Mutating an antibody Fv against a Rhodospirillales membrane protein

The target is a membrane protein from Rhodospirillales, or possibly one domain of it: MQWTWDDTKDRRNRAKHGLPLSMGEVGLNDPLAISVPDPHPDGDRWISICAVGGRTVVVVHTWPDDGDREEAVGRIISVRPATSHERKRYEDGG

The starting antibody Fv is: VH: EVQLQESGPGLVKPSQSLSLTCTVTGYSITSGYAWNWLRQLPGNKLEWMGYIAYNGFTRYNPSLKRRISITRDTSKNQFFLQLNSVTTEDTATYYCARDIAAGRLGAVYWGQGTSVTVSS VL: DIQMTQTTSSLSASLGDRVTISCRASQDISNFVNWYQQKPDGTVKLLIYYSYILYSGVPSRFSGSGSGTDYSLTISNLDQDDIATYFCQQNYNRLLTFGGGTKLEIK

The predicted pose of the binder on its target:
């Protein structure tokens, strides 16, 4: 799976959340990530709770139907810090 | 198309180790996801045994953690199950599967299963 | 541990029927439920993930529903190909647990 993002959205995300969208790529490679469907009029979106270094982040992204292929491309839409509830959900994964 | 295939001996004696291979085609086991072993015990009892992730991280079912080891050979695109000190209670059909990890798409690609009998 | 209970172990129905298979979790699992079909030859296929989302290529006569601790799989217009055992599985936590299965037979 390869990830891409819009440069304008990356600038907006940095201004709003203080985080680059590229952090989402690192987070989405977390094998312990928790992903929830987030249906959207423009297509299927996902919300993933991920670990990046010592922090927990929430990534909004697409997951294309061909995401099972190595050359498939997903799009990162936003990255933000997890809330304490979301971090607890990630840490308590059983 | 992603395909998984189990292989290994169908008969193992008690106290020995069970060793199985999962051969993966159509997707590199280092490119993503978690690569799982499961078994189906008598009475339709499906049990998740553990996985090796694309980055080599392993996680095991606590009920098996003293006896199980999951490893891989990335050059052959294979991952392996070793279950030590087997008893007749380990008689099952063993499956390999991709992506049974929490919060991800369910296990979409399953092998056909391989029957293993533990008997004297 | 999260336990998944399918109290009906076997179910008989006629072609064209609508059947519902139930699954109960020992705690709230927030729709983190998958449904699998295991054919008599042992072949396993994913039908539904996240409680209600149909996997690509699965006929629309399959549907899933539920919330909290109670979930179900519905098969409408029952077909001969639906002879199988159906399993629910939680993926809320990283200890992944299956229900005991419900065997569907056509009478």

On the target, the site includes a largely hydrophobic stretch from Pro31 to Pro37, the aromatic Trp46 and Trp63, an acidic loop from Asp65 to Glu70, and the C-terminal segment from Arg89 to Gly94. Antibody residues are marked VH or VL and numbered sequentially along each chain; unmarked residues belong to the target. Every structure and effect here is predicted, and none comes from a binding measurement. Each trial modifies the current lead, initially the starting Fv.

Trial 1 combines VH Tyr33→Trp with VL Arg94→Lys, and the modelled interaction gets much weaker. In the lead, VH Tyr33 hydrogen-bonds to the Gly67 backbone, while VL Arg94 bonds to the backbones of Leu32, Tyr90 and Gly93. Lysine keeps the charge but lacks arginine's branched array of donors. The variant cannot be placed reliably, so the cause remains open.

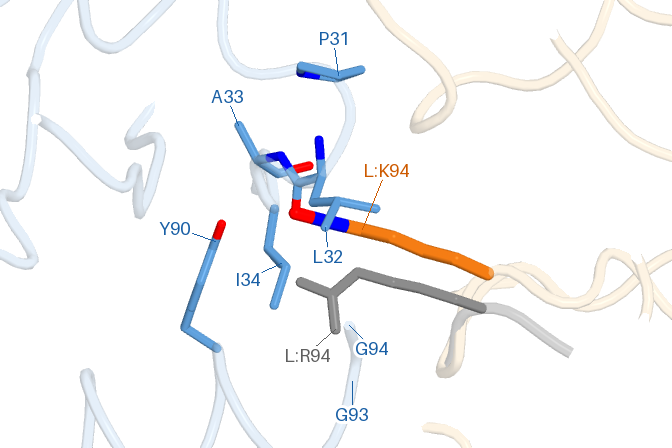
VL Arg94→Lys near Leu32, Tyr90 and Gly93, with the old side chain gray, the new one orange and target residues blue. Here and below, any dashes link polar atoms that lie close in one sampled model; the description keeps to bonds found in a majority of the models.

Trial 2 pairs VH Tyr33→Trp with VH Arg104→Asp and comes out far behind in the prediction. VH Arg104 originally bonds to the Leu28 backbone and lies against Trp63; aspartate is shorter and oppositely charged. Again no dependable structure emerges. The shared tryptophan is a suspect, but it is never tested alone.

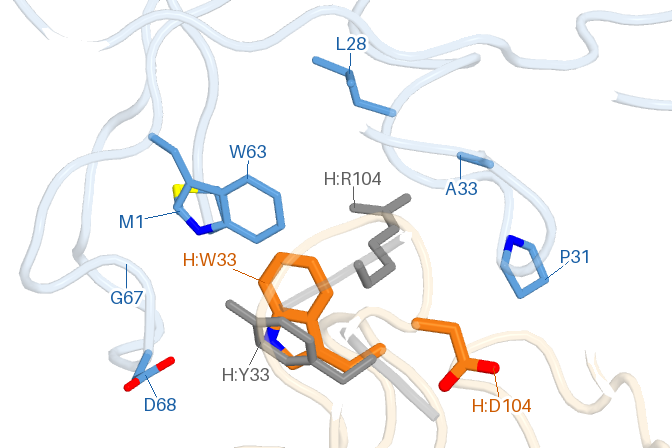
VH Tyr33→Trp and VH Arg104→Asp near Leu28, Trp63 and Gly67.

Trial 3 introduces VH Ala101→Arg and VH Ala102→Pro, which outperform the lead in silico. The alanines only graze Pro31, Ala33 and Ile34, whereas both replacements rest against Trp63, and VH Phe57 gains contact with Pro31. Covering the indole probably helps, and proline may also stiffen CDR-H3. Both mutations are carried forward.

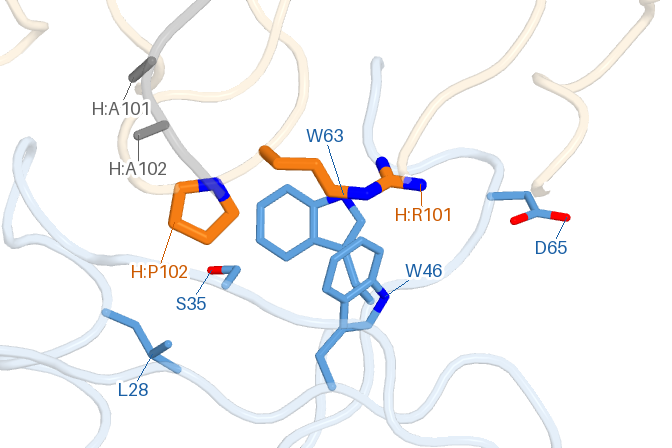
VH Ala101→Arg and VH Ala102→Pro near Trp46 and Trp63, with the old binder overlaid on the new pose.

Trial 4, VH Arg98→Asn with VL Tyr49→Gln, is expected to reduce affinity. The salt bridge from VH Arg98 to Asp68 disappears, as does the packing of the framework residue VL Tyr49 against Trp46. Neither amide finds a lasting partner, and new backbone bonds elsewhere, to Asp65 and Gly94, apparently cannot compensate.

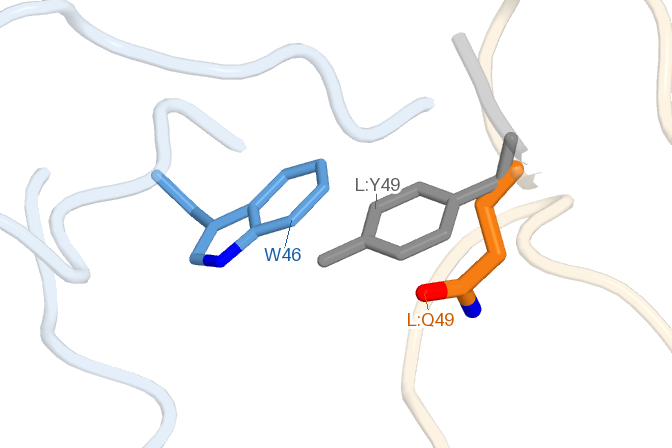
VL Tyr49→Gln beside Trp46.

Trial 5 makes VH Phe57→Tyr and VL Asn93→Gly, leaving the Fv less likely to bind, by the model. The phenylalanine covers Pro31 and Leu32, but tyrosine holds neither, perhaps because its hydroxyl suits this nonpolar patch poorly. The glycine retains little of the asparagine's contact with Gly93, and hydrogen bonds to Asn29, Arg89 and Gly94 also vanish.

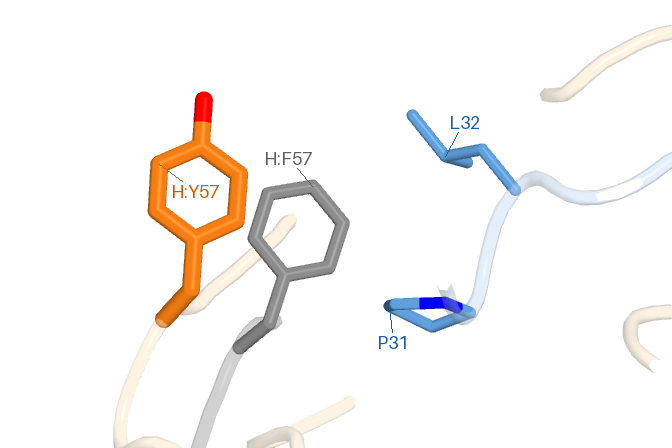
VH Phe57→Tyr beside Pro31 and Leu32.

Trial 6, VL Tyr49→Trp with VL Tyr52→Leu, underperforms in silico. The larger ring still meets Trp46 and finds no new partner, while leucine gives up only a faint contact with Pro39. Elsewhere, VL Asn93 and VL Arg94 loosen their hold on Gly93. The local contacts do not clearly explain the decline.

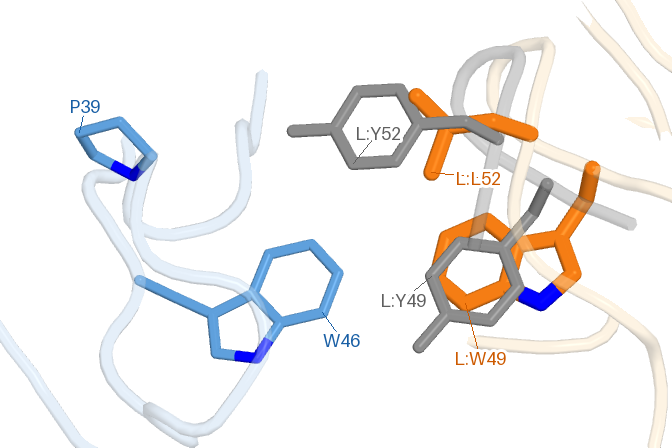
VL Tyr49→Trp and VL Tyr52→Leu near Trp46 and Pro39.

Trial 7 joins VH Arg101→Phe to VL Arg94→Met and is expected to reduce affinity sharply. Phenylalanine preserves contact with Trp63. Methionine keeps the packing against Leu32 and the main-chain bond to Gly93, but cannot donate arginine's hydrogen bonds to the Leu32 and Tyr90 backbones. That loss is a plausible cause, although VH Phe57 also leaves its patch.

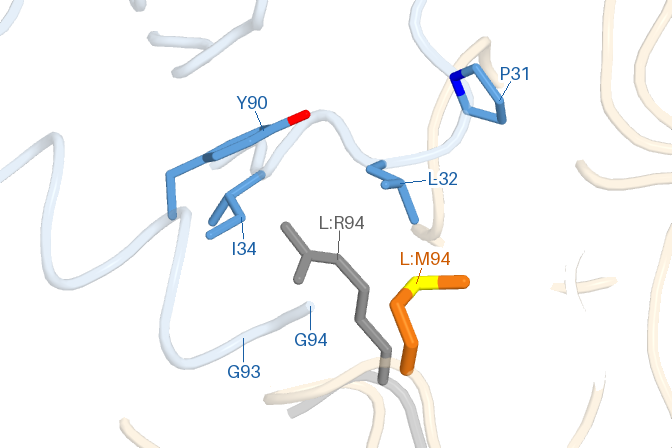
VL Arg94→Met among Leu32, Tyr90 and Gly93.

In trial 8, VH Phe57→Leu and VL Tyr50→Arg make the modelled interaction much weaker. The original rings cover Pro31 and Leu32, and Val36 and Pro37, respectively. No trustworthy arrangement is found for the variant, but a charged arginine is plausibly a poor match for valine and proline.

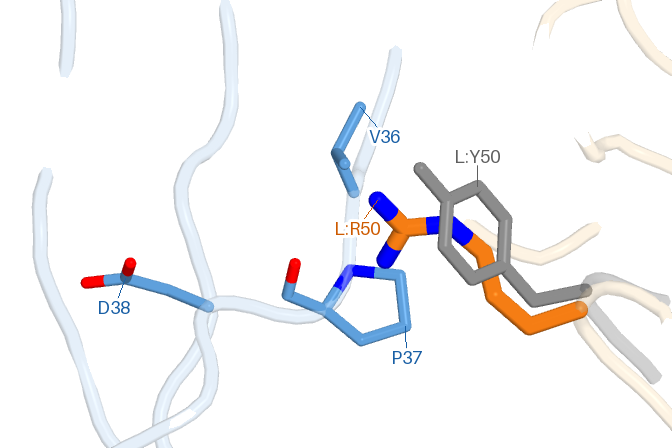
VL Tyr50→Arg near Val36, Pro37 and Asp38, with the variant overlaid on the earlier pose.

Trial 9 tests VH Arg104→Phe with VL Arg94→Asn and comes out behind in the prediction. VH Arg104 only skims the target in this lead, whereas phenylalanine reaches Pro37 and Trp46. The short asparagine bonds to Gly93 but loses Leu32 and Tyr90. The added packing seems not to repay the loss of arginine's reach.

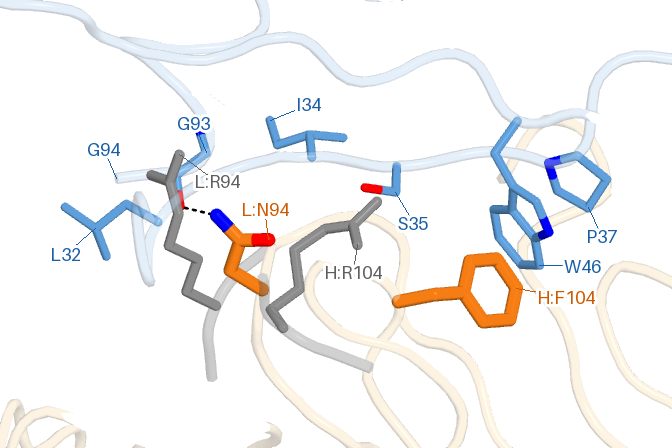
VL Arg94→Asn and VH Arg104→Phe near Leu32, Pro37, Trp46 and Gly93.

Trial 10, VH Phe57→Leu with VH Gly103→Leu, leaves predicted affinity about unchanged. VH Leu57 loses Pro31 and Leu32, while VH Leu103 settles against Ser35 and Trp46, where glycine merely brushed Ala33. A gain may be cancelling a loss. The current lead stays.

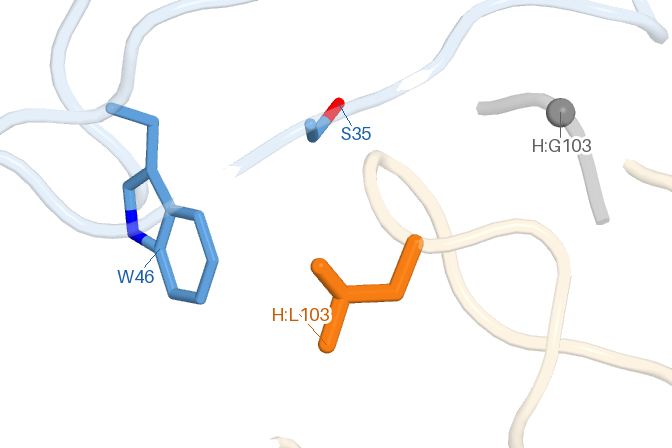
VH Gly103→Leu near Ser35 and Trp46, with the old binder overlaid on the new pose.

With VH Tyr27→Asn and VH Arg98→His, trial 11 is far less likely to bind, by the model. Both original residues face the acidic loop, the tyrosine against Glu70 and the arginine paired with Asp68. Shorter, mostly neutral histidine probably cannot replace that salt bridge, though the variant's placement is too uncertain to tell.

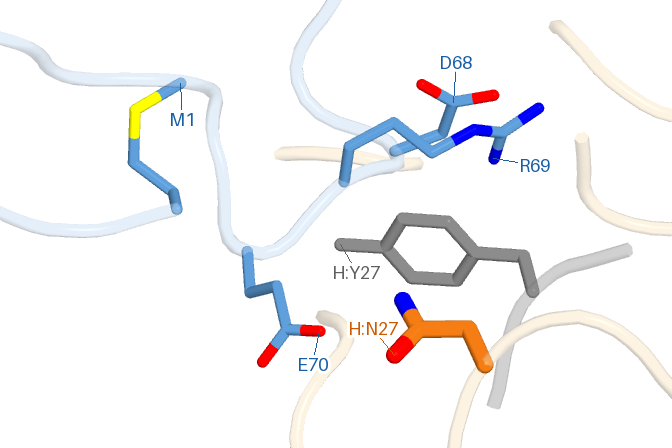
VH Tyr27→Asn near Asp68, Arg69 and Glu70.

Trial 12 combines VH Arg98→Asn with VL Tyr92→Leu and underperforms badly in silico. It removes the charge facing Asp68 and the ring lying along Arg89. With no reliable complex to inspect, it is unclear whether the main-chain bond from VL position 92 to Arg89 survives.

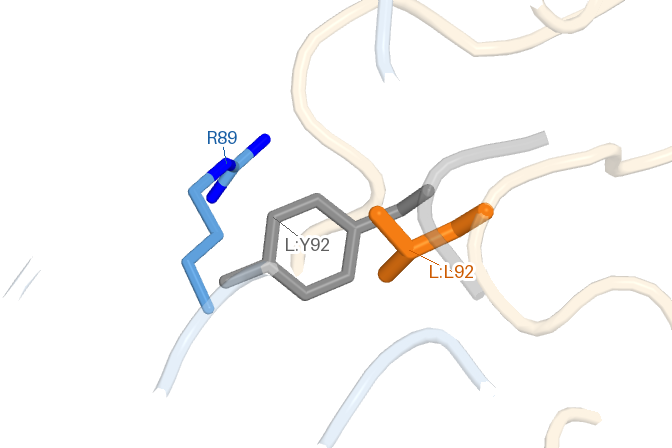
VL Tyr92→Leu beside Arg89.

In trial 13, VH Ile100→Leu and VH Arg101→Leu weaken the modelled interaction. The isoleucine only brushed Asp68, and now both leucines touch Trp63, as the arginine did. However, VH Phe57 loses Pro31 and VL Asn93 loses Gly93. Extra hydrophobic contact at one spot may come at the expense of fit elsewhere.

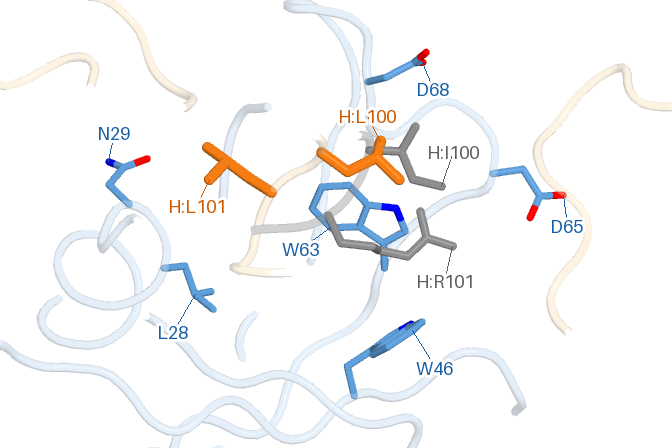
VH Ile100→Leu and VH Arg101→Leu near Trp63, Asp65 and Asp68.

Trial 14 pairs VH Phe57→Leu with VL Tyr92→Leu and falls far behind in the prediction. The VH leucine does not hold Pro31 or Leu32, and the VL leucine loses both the packing and the main-chain bond to Arg89, only grazing Gly93. Since trial 10 tolerates the same VH mutation, suspicion falls on the VL change, although VH Leu103 may have masked a cost there.

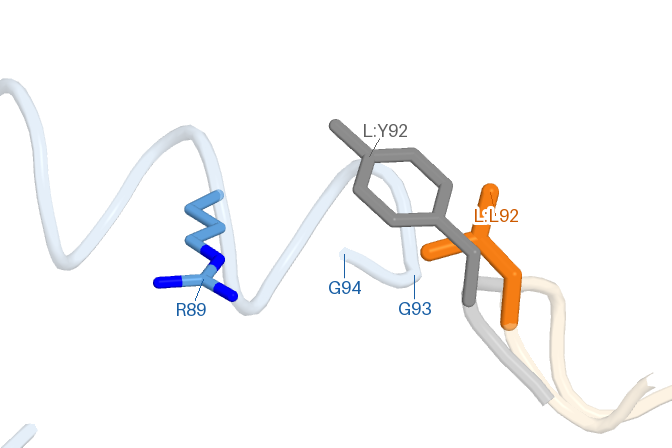
VL Tyr92→Leu near Arg89, Gly93 and Gly94.

Trial 15, VH Ala34→Asn with VL Tyr55→Lys, is expected to enhance affinity. The tyrosine scarcely reached Asp68, whereas lysine forms a salt bridge with Asp66. The asparagine edges toward Pro31, where alanine had no stable contact. VH Arg101 and VH Arg104 gain bonds to the target backbone, although VH Tyr109 loses Asp68. Matching the loop's negative charge is a likely contributor, and both mutations enter the current lead.

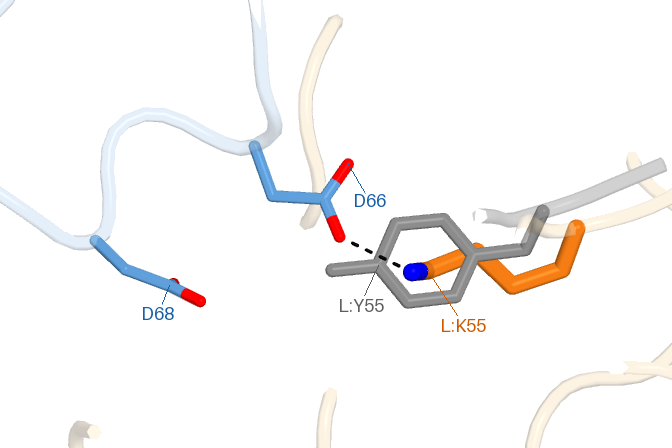
VL Tyr55→Lys near Asp66 and Asp68.

Trial 16 introduces VH Ile100→Tyr and VL Asn93→Ser, and the modelled interaction gets stronger. Isoleucine has no lasting partner in this lead, but tyrosine hydrogen-bonds to Asp65. Serine, like the asparagine before it, hardly meets Gly93. Elsewhere, VH Tyr33, VH Arg59 and VH Arg101 gain packing against Trp63, Leu32 and Trp46, respectively, while VH Arg104 loses contacts. The new bond and this repacking may both help, and the pair is kept.

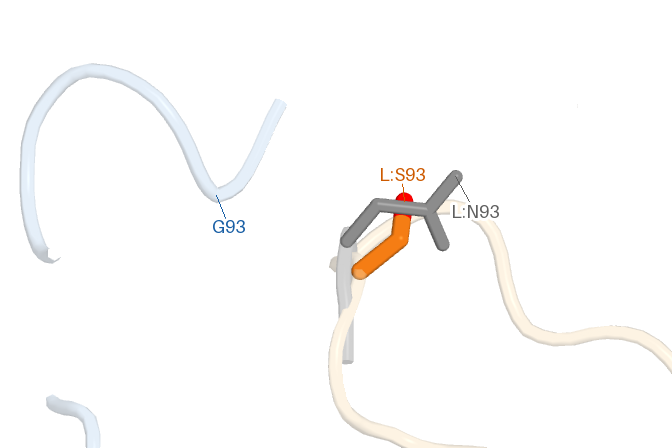
VL Asn93→Ser beside Gly93.

Trial 17, VH Arg59→Leu with VL Phe32→Gln, comes out about level in the prediction. Leucine gives up arginine's bond to the Gly94 backbone and most of its contact with Leu32. Glutamine loses the ring's contact with Ile34 but keeps Val36 and bonds to Arg89, possibly offsetting the losses. Neither mutation is adopted.

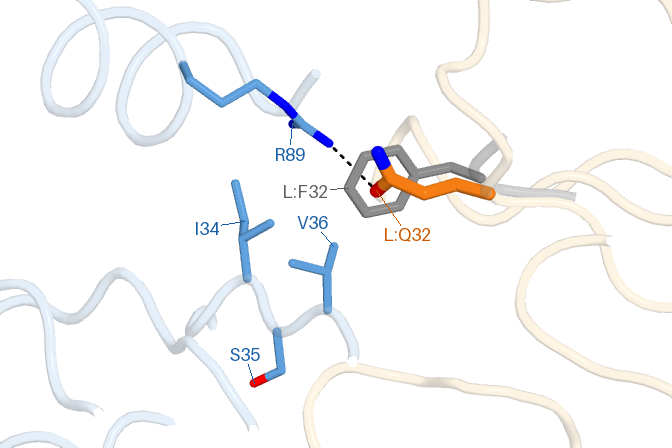
VL Phe32→Gln near Ile34, Val36 and Arg89.

Trial 18 makes VH Tyr54→Asn and VH Arg101→Gly and performs much like the lead in silico. Asparagine still hydrogen-bonds to Asn29, without the ring's packing. Glycine surrenders salt bridges to Asp44 and Asp65 and nearly all contact with Trp46 and Trp63, while the VH Gly103 backbone gains a bond to Ser35. The contacts do not explain why so much loss costs so little. The lead is retained.

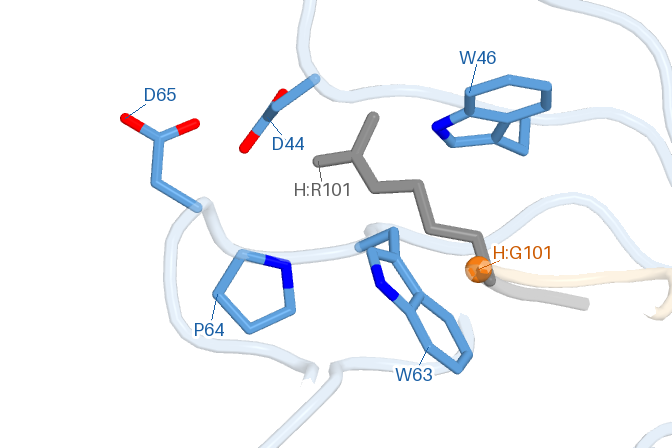
VH Arg101→Gly near Asp44, Trp46, Trp63 and Asp65.

The best design overall is the lead from trial 16, which comes out far ahead of the start in the prediction: VH: EVQLQESGPGLVKPSQSLSLTCTVTGYSITSGYNWNWLRQLPGNKLEWMGYIAYNGFTRYNPSLKRRISITRDTSKNQFFLQLNSVTTEDTATYYCARDYRPGRLGAVYWGQGTSVTVSS VL: DIQMTQTTSSLSASLGDRVTISCRASQDISNFVNWYQQKPDGTVKLLIYYSYILKSGVPSRFSGSGSGTDYSLTISNLDQDDIATYFCQQNYSRLLTFGGGTKLEIK

It carries VH Ala34→Asn, VH Ile100→Tyr, VH Ala101→Arg, VH Ala102→Pro, VL Tyr55→Lys and VL Asn93→Ser. In its confidently modelled interface, VH Asn34 bonds to the Pro31 backbone, but the VL Lys55 salt bridge is no longer among the steady contacts.

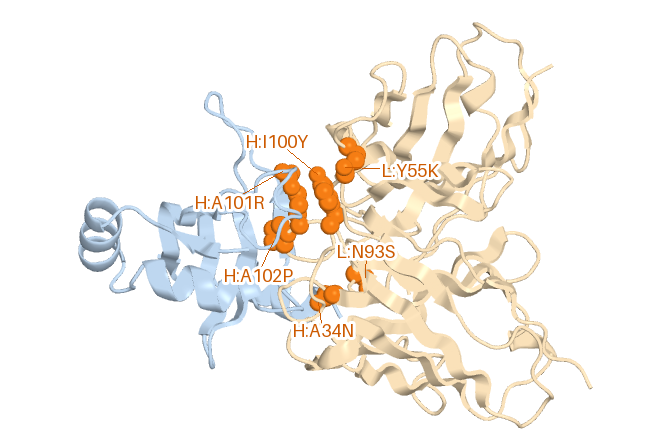
The final complex, with the target pale blue, the binder pale orange and side chains that differ from the start as orange spheres.

Against this target, the predictions favor positive charges and hydrogen-bond donors facing the acidic loop, notably VH Arg98 at Asp68 and VH Tyr100 at Asp65. They favor aromatic rings over the hydrophobic surfaces: VH Phe57 on Pro31 and Leu32, VL Tyr50 on Val36 and Pro37, and VL Tyr49 on Trp46. VH Arg101 and VH Pro102 cover Trp63, although that arginine appears replaceable in at least one setting. At the target's C-terminal end, they favor VL Tyr92 along Arg89 and the long, donor-rich VL Arg94 linking the Leu32 and Tyr90 backbones.

Because all mutations come in pairs, these single-position preferences are inferences. With that caution, the predictions argue against replacing VH Arg98 or VL Arg94, enlarging VH Tyr33 to tryptophan, removing the rings at VH position 27 or VL positions 50 and 92, and adding hydrophobic contact at the cost of existing hydrogen bonds.